# Side-chain changes in a nanobody directed at Lmo1110

The target is Lmo1110, a protein from the Terrabacteria group of bacteria; the sequence used here may be just one domain of it.

The site combines a set of β-strands with neighbouring loops. The strands present isoleucines interspersed with acidic and polar side chains, while the loops add several aromatic rings. The binder is a 112-residue nanobody.

Target sequence: MSGLTAELYELGFNCGIELEIYIQDTGIYTSLIIEGFRKGVDEPYQYDFYKQTFYPHYPNKVTVYGEHLRPSQLIERVERYFINRKKYMSERRNNT

Starting nanobody: EVQLVESGGGLVQAGGSLRLSCVASGIDLRFKDMAWYRQPPGNERDWVATIFFDNANYADSVKGRFTVSRDNAKNTLYLQMNSLEPEDTATYYCWDTKREIWGQGTLVTVSS

This is the structural model for those sequences.
Amino acid sequence: MSGLTAELYELGFNCGIELEIYIQDTGIYTSLIIEGFRKGVDEPYQYDFYKQTFYPHYPNKVTVYGEHLRPSQLIERVERYFINRKKYMSERRNNT
Amino acid sequence: EVQLVESGGGLVQAGGSLRLSCVASGIDLRFKDMAWYRQPPGNERDWVATIFFDNANYADSVKGRFTVSRDNAKNTLYLQMNSLEPEDTATYYCWDTKREIWGQGTLVTVSS
């Protein structure tokens, strides 16, 4: 298990393909996706981080949170996503 | 560098079947969010089907007649179309949802 895979696991992601696909289901119809890609076998991986919404009977939608991120940038961006989501969920409860 | 190429379209009589293919290059289709759309003559593109991970989802107009699948070994997305009707006449496009990339399309004509 790579260091990146271990860090993403601690952030709640499951590994689909090591260094290339990580997923976390965040709701009934929403998932967070991390995709790794490289230009060639000797090139470093870069990562895209996005949300996918997949309601039945409708086309899927994608919201991109980051593209072409190096591993450290990816981890920082994912951590910021969860900090912001936690603030949003707390504000919803406080306004009820 | 990512390319999607559709094929398998043609002329078919109503009630017939066709299988469309979409060959991908520059991207591995495993686990990717891929879709089929169609554009009837003189109309807007309509969503047909989506596949991602182990899930498939269909427009109501094609549910039960069309099946989306993928062959990871060939890096190819398929659309099996059965019980075709004249209103299924359209140019069919393969679509990568995250990258927002279209293929060039393949024409399906269903005659009565």

Residues are numbered sequentially along each chain, without an antibody numbering scheme. Every structure, and every gain, loss or tie described here, is calculated rather than measured.

In the starting model, the nanobody's CDR1 lies against target Ile17, Ile21 and Glu35 and reaches Gln52 and Asn60. CDR2 and nearby framework residues meet target Ile23 and the loop from Phe54 to Asn60, while CDR3 faces target Glu35, Asp48 and Glu67. Each variant is built on, and compared with, the best design so far, called the incumbent.

## 1. F52V

With F52V in CDR2, predicted binding is far weaker. The nanobody's Phe52 rests against target Gln52 and Phe54, and with valine there the complex can no longer be modelled reliably. A short, branched side chain probably cannot span the space the ring fills.

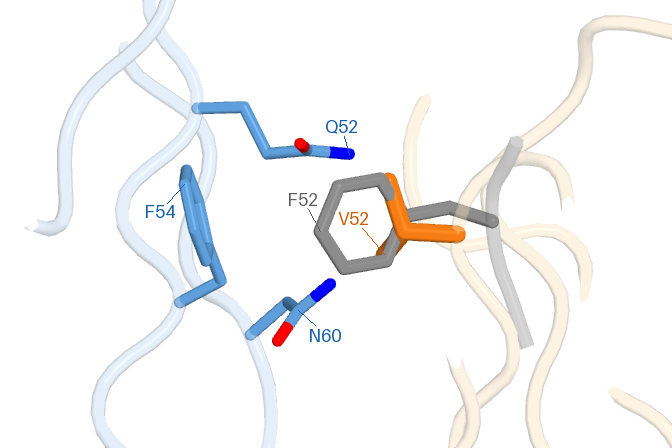
F52V laid onto the earlier design's pose near target Gln52, Phe54 and Asn60, with the old side chain gray, the new one orange and target residues blue. Dashes in these pictures mark polar contacts in a single prediction; only those that persist from model to model count as bonds in the text.

## 2. D33S and R99N

Pairing D33S in CDR1 with R99N in CDR3 gives a poorer predicted binder. Serine keeps the aspartate's hydrogen bonds to target Gln52 and Asn60 but not its packing against them. Asparagine gives up the arginine's salt bridge to target Glu35 and finds no lasting partner. The nanobody's Asn57 also loses two hydrogen bonds to the target backbone. Either mutation could be responsible.

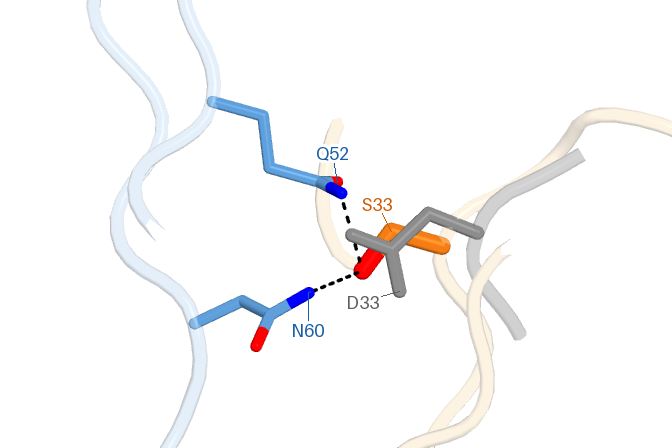
D33S beside target Gln52 and Asn60.

## 3. R30H

The CDR1 mutation R30H is predicted to diminish binding. Histidine touches target Ile17, as arginine does, but the nanobody's Asp33 no longer packs against target Gln52, and its Phe52 parts from target Phe54. The ring may shift how the binder sits, though the local contact does not explain the loss.

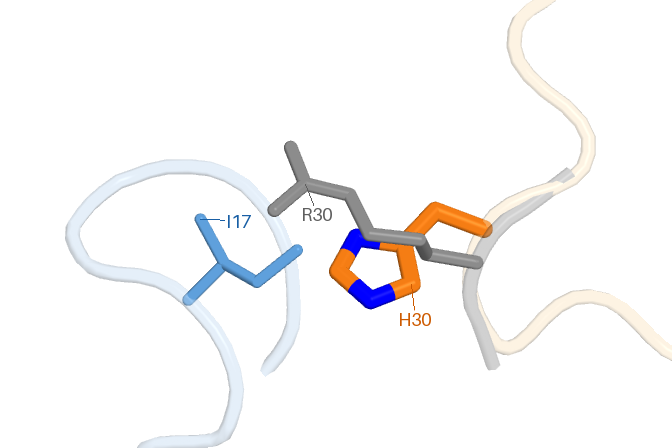
R30H next to target Ile17.

## 4. F52M

F52M, in CDR2, is predicted to bind much more weakly. No dependable binding mode emerges to replace the one with phenylalanine against target Gln52 and Phe54. Methionine is longer than valine and also greasy, so the two results suggest that this spot needs a broad, flat ring.

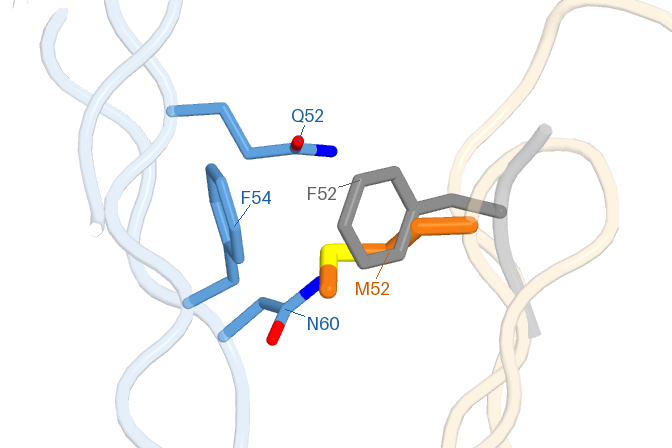
F52M laid onto the earlier design's pose, with target Gln52, Phe54 and Asn60.

## 5. D33H

For D33H in CDR1, the predicted effect is strongly negative. The nanobody's Asp33 nestles against target Gln52 and Asn60 and hydrogen-bonds to both, whereas the histidine variant has no trustworthy pose. A compact carboxylate suits two side-chain amides, and an imidazole is probably the wrong size and shape to serve both.

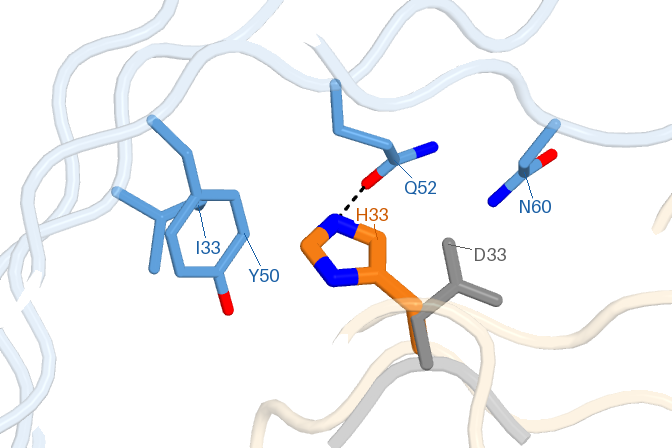
D33H among target Ile33, Tyr50, Gln52 and Asn60.

## 6. R99T

R99T in CDR3 makes a far poorer predicted binder. Threonine has neither the length nor the charge to reproduce the arginine's salt bridge with target Glu35, and the nanobody's placement becomes uncertain. The bridge looks valuable, although variant 2 shows that a pose can survive without it.

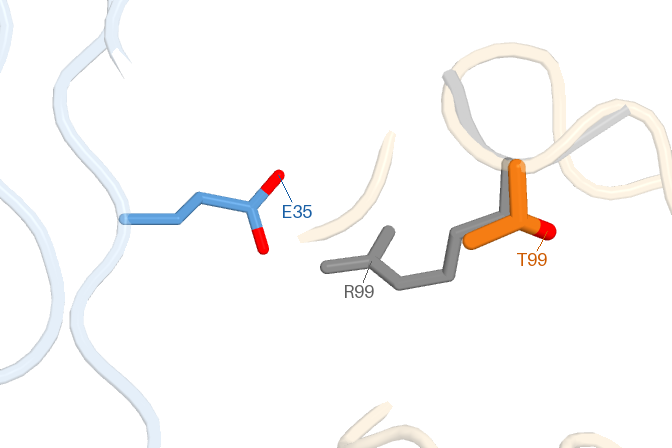
R99T laid onto the earlier design's pose, opposite target Glu35.

## 7. K32Q

Predicted binding is much weaker with K32Q in CDR1. The nanobody's Lys32 lies along target Glu35 and forms a second salt bridge to it; with glutamine, the model does not settle on a convincing complex. Since glutamine keeps much of the length, the missing charge is a plausible cause.

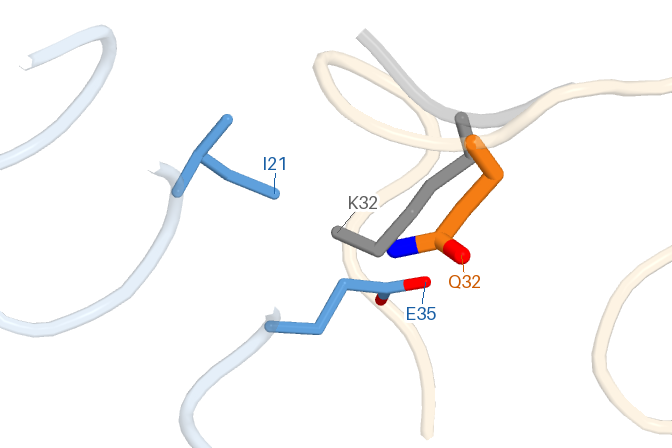
K32Q laid onto the earlier design's pose, near target Ile21 and Glu35.

## 8. T50S

T50S, in CDR2, is predicted to boost binding. Serine stays against target Asn60, where threonine was, and the nanobody's Lys98 gains contact with target Val62. Removing a methyl group may let the surfaces settle closer, though the contacts only hint at this. This variant becomes the incumbent.

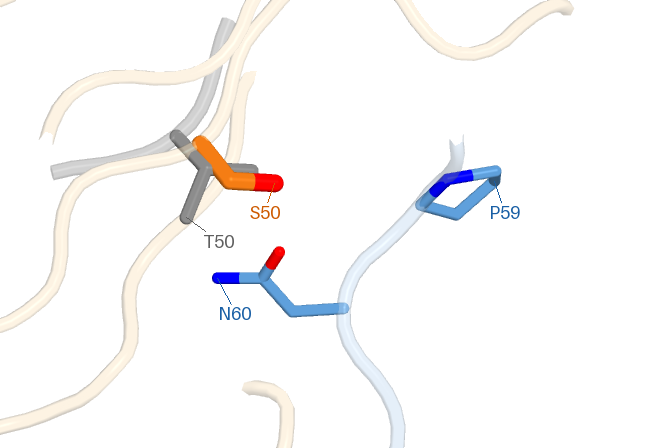
T50S beside target Pro59 and Asn60.

## 9. R30G and F53M

R30G in CDR1, together with F53M in CDR2, is predicted to bind more weakly. Glycine has no side chain to cover target Ile17, while methionine takes over the phenylalanine's contact with target Ile23. The nanobody's Phe31 also leaves target Ile21, and its Phe52 leaves target Phe54. Thinner hydrophobic packing is a likely reason, but the two mutations cannot be separated.

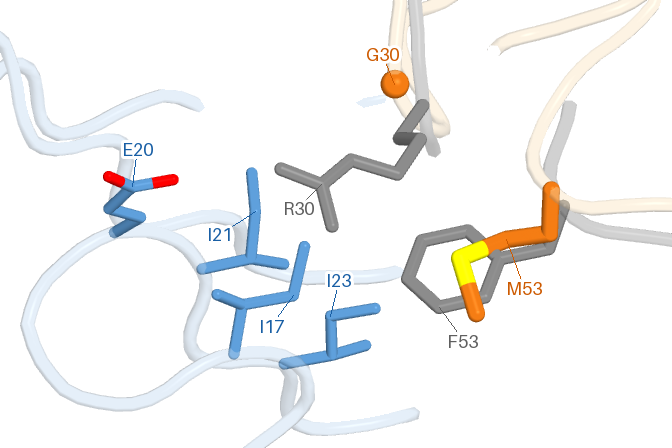
F53M and R30G with target Ile17, Glu20, Ile21 and Ile23.

## 10. R30E

R30E in CDR1 leaves predicted binding essentially unchanged. Glutamate lies against target Ile17 just as arginine does. That the charge can be reversed suggests the contact depends on the flexible aliphatic stem, which histidine and glycine lack. The incumbent keeps its arginine.

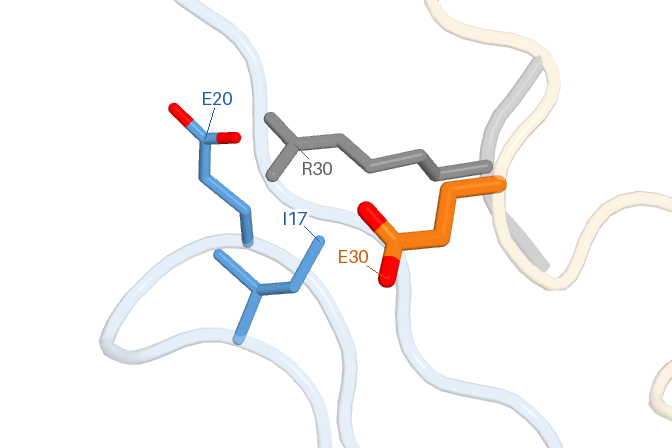
R30E near target Ile17 and Glu20.

## 11. F31M

With F31M in CDR1, predicted binding is stronger. Phenylalanine contacts target Ile17 and Ile21; methionine keeps both and also reaches Gly16. A glycine leaves the strand's backbone exposed, and a flexible chain can probably follow that surface more closely than a rigid ring. The new incumbent carries T50S and F31M.

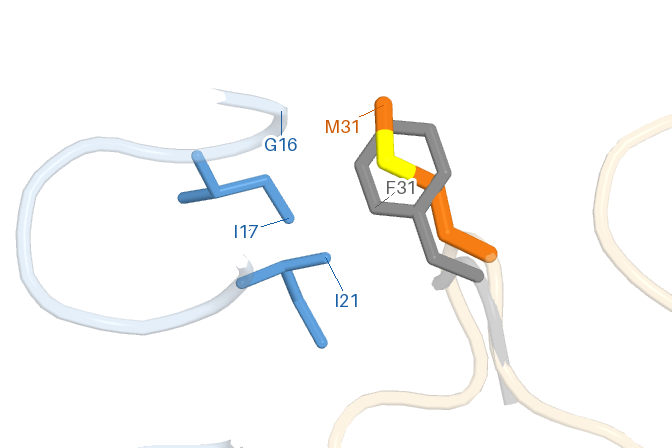
F31M against target Gly16, Ile17 and Ile21.

## 12. N57S and R99Y

The predicted effect of N57S in CDR2 plus R99Y in CDR3 is sharply negative. In the incumbent, the nanobody's Asn57 hydrogen-bonds to target Asn60 and to the backbone of target Phe54 and Tyr55, while its Arg99 pairs with target Glu35. The variant yields no reliable complex. Serine has less reach and tyrosine has no charge, so either could be the cause.

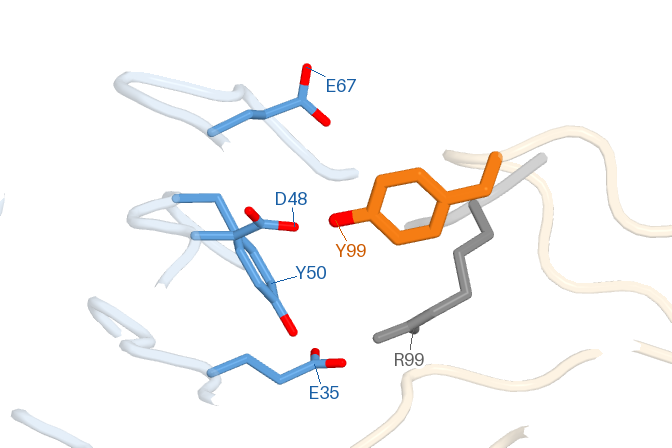
R99Y laid onto the earlier design's pose, with target Glu35, Asp48, Tyr50 and Glu67.

## 13. R30Y and D33F

Two CDR1 mutations, R30Y and D33F, produce a much poorer predicted binder. Tyrosine maintains the contact with target Ile17. Phenylalanine spreads across target Gln52, Thr53, Phe54 and Asn60, but cannot make the aspartate's hydrogen bonds. New contacts elsewhere, including a hydrogen bond from the nanobody's Ser50 to target Asn60, do not compensate. Covering amides with a nonpolar ring may be costly, although the tyrosine could contribute too.

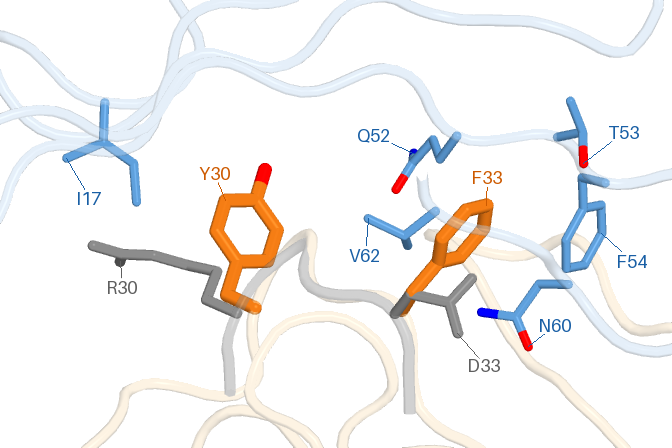
D33F and R30Y with target Ile17, Gln52, Thr53, Phe54, Asn60 and Val62.

## 14. D28I and D33A

D28I and D33A, both in CDR1, are together predicted to diminish binding greatly. Isoleucine removes a negative charge from beside target Glu20, which ought to be welcome, but only grazes target Ile17. Alanine hardly reaches target Gln52 and Asn60 and bonds to neither. The nanobody's Ser50 gains contacts, and its Lys32 trades packing against target Ile21 for a salt bridge to Glu35. The lost hydrogen bonds at position 33 are the likelier cause, but neither mutation is tested alone.

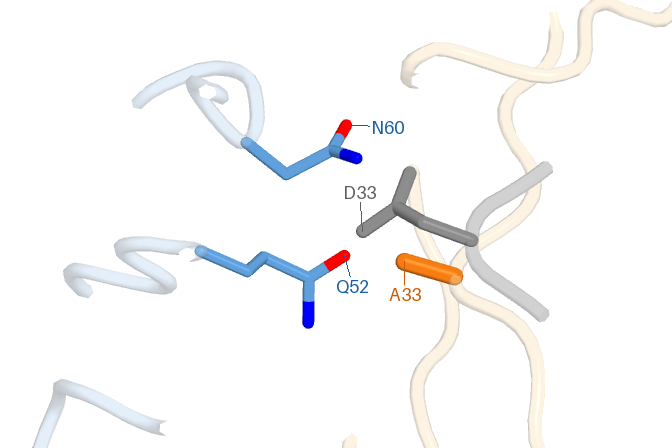
D33A facing target Gln52 and Asn60.

## 15. T97L

T97L in CDR3 is predicted to bind far more weakly. In the incumbent, threonine touches target Val62; leucine extends to Asn60 and Lys61 as well, while the nanobody's Lys32 loses target Ile21. The larger side chain may crowd the polar area around target Asn60, so more contact need not mean a better fit.

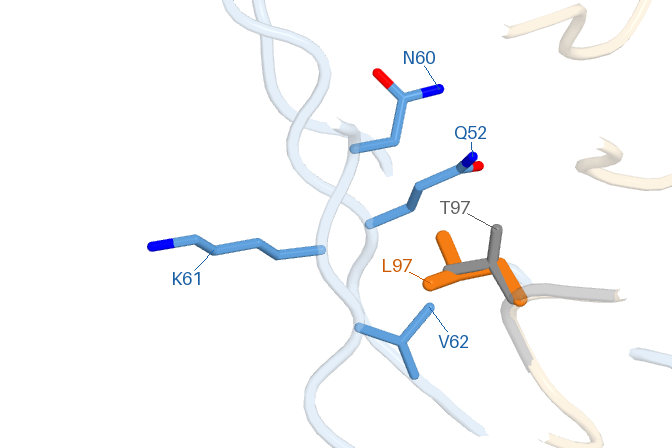
T97L near target Gln52, Asn60, Lys61 and Val62.

## 16. N57Y

N57Y in CDR2 has a large negative predicted effect. The asparagine's small amide ties into target Asn60 and the backbone of the adjoining loop, and with tyrosine the binding mode is left uncertain. Although that loop is rich in aromatics, what it offers here appears to be precisely placed hydrogen bonds, which a bulky phenol is unlikely to match.

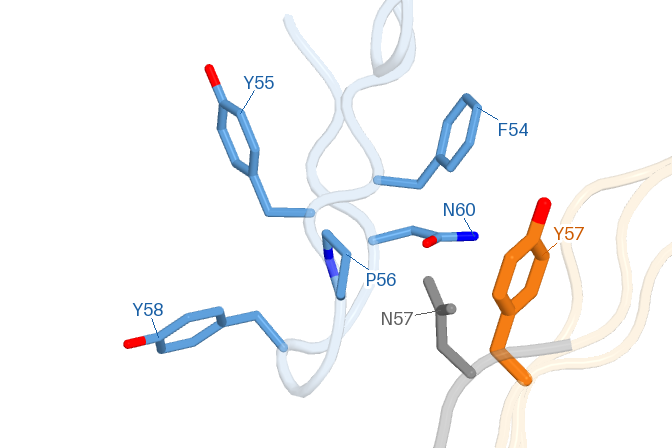
N57Y beside target Phe54, Tyr55, Pro56, Tyr58 and Asn60.

## 17. K32T and T97L

When K32T in CDR1 is combined with T97L in CDR3, predicted binding is far weaker. The incumbent's Lys32 lies against target Ile21 and Glu35, and its Thr97 against target Val62; the variant cannot be placed with confidence. T97L alone is unfavorable but keeps a pose, so losing the long, charged lysine probably adds to the damage.

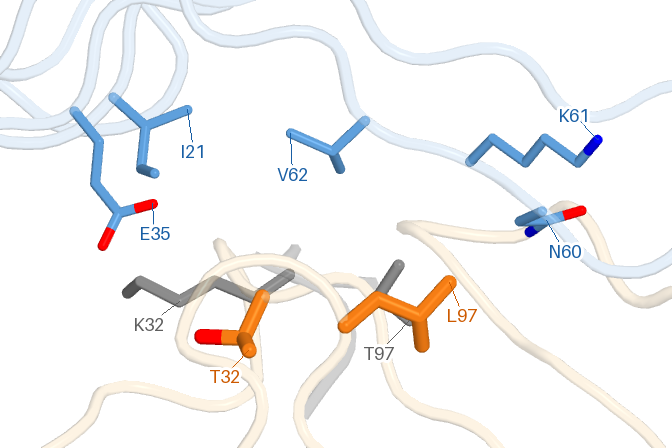
T97L and K32T laid onto the earlier design's pose, with target Ile21, Glu35, Asn60, Lys61 and Val62.

## 18. M31L and K32Y

The adjacent CDR1 mutations M31L and K32Y give a far poorer predicted binder. Leucine holds none of the methionine's contacts with target Gly16, Ile17 and Ile21. Tyrosine just brushes Ile21 and loses Glu35. The whole nanobody shifts, pulling its Arg30 off target Ile17 and its Lys98 off target Val64. A branched chain and a ring may fit poorly where two slender chains lay, though their separate effects are unknown.

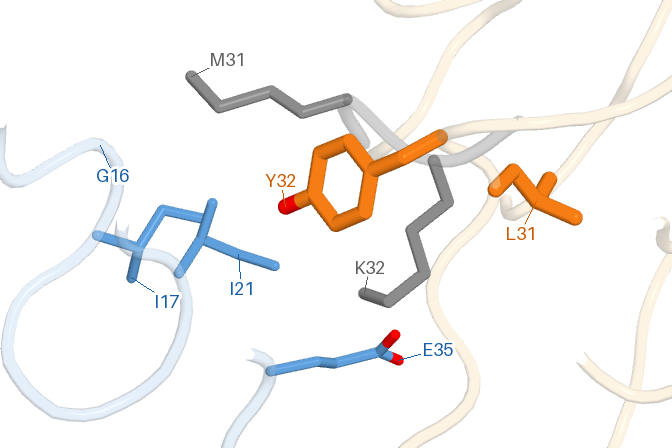
K32Y and M31L with target Gly16, Ile17, Ile21 and Glu35.

## 19. F53K and N55R

With F53K and N55R in CDR2, the nanobody is predicted to bind more tightly. Lysine preserves the phenylalanine's contact with target Ile23 and adds a salt bridge to Asp25. Arginine stays against target Phe54, as asparagine did, and adds a hydrogen bond to the backbone of target Ile28. The nanobody's Lys98 lets go of target Val64. Each new side chain seems to use its stem for packing and its tip for a polar partner, but the gain belongs to the pair. Both mutations are kept.

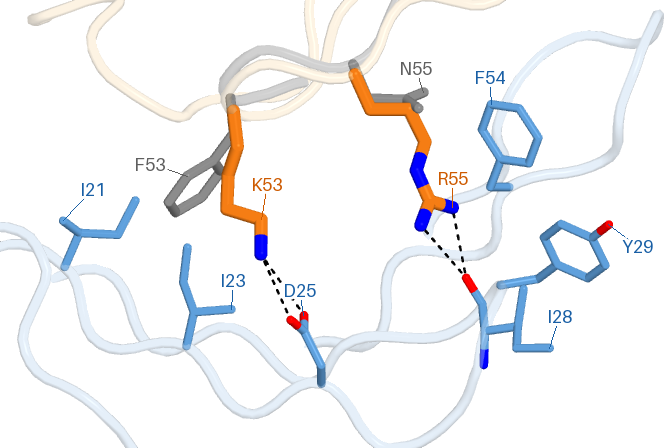
F53K and N55R with target Ile21, Ile23, Asp25, Ile28, Tyr29 and Phe54.

## The final design

The best design overall is variant 19, which carries F31M, T50S, F53K and N55R. It is predicted to bind far more tightly than the starting nanobody, and its interface is modelled with confidence.

Final nanobody: EVQLVESGGGLVQAGGSLRLSCVASGIDLRMKDMAWYRQPPGNERDWVASIFKDRANYADSVKGRFTVSRDNAKNTLYLQMNSLEPEDTATYYCWDTKREIWGQGTLVTVSS

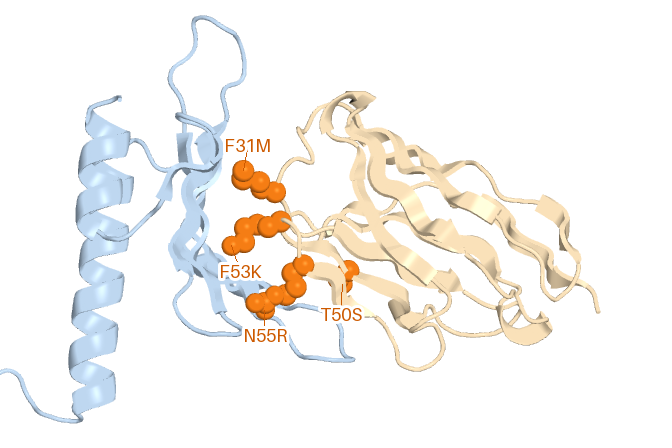
The whole final complex, with the target pale blue, the binder pale orange and side chains that differ from the start shown as orange spheres.

## What this target wants from a binder

Around target Gln52, Asn60 and the loop between them, the predictions favor compact polar side chains: the binder's Asp33 and Asn57 for hydrogen bonds, with Ser50 and Thr97 alongside. They also favor a phenylalanine at binder position 52, which in the final model lies against target Ile23, Ser31, Ile33 and Gln52.

The target's acidic side chains are best met by long, basic ones. Binder Lys32 and Arg99 pair with target Glu35, and binder Lys53, introduced together with Arg55, reaches target Asp25. Binder Lys98 bridges to target Asp48 and Glu67, and framework Trp47 and Asp60 meet target His57, but those three positions are never varied.

Along target Gly16, Ile17 and Ile21, flexible chains do best in the models: methionine at binder position 31, and arginine or glutamate at 30.

The predictions argue against rings at binder positions 30, 33 and 57, extra bulk at 97, aliphatic replacements at 52, and removing the positive charge at 32 or 99.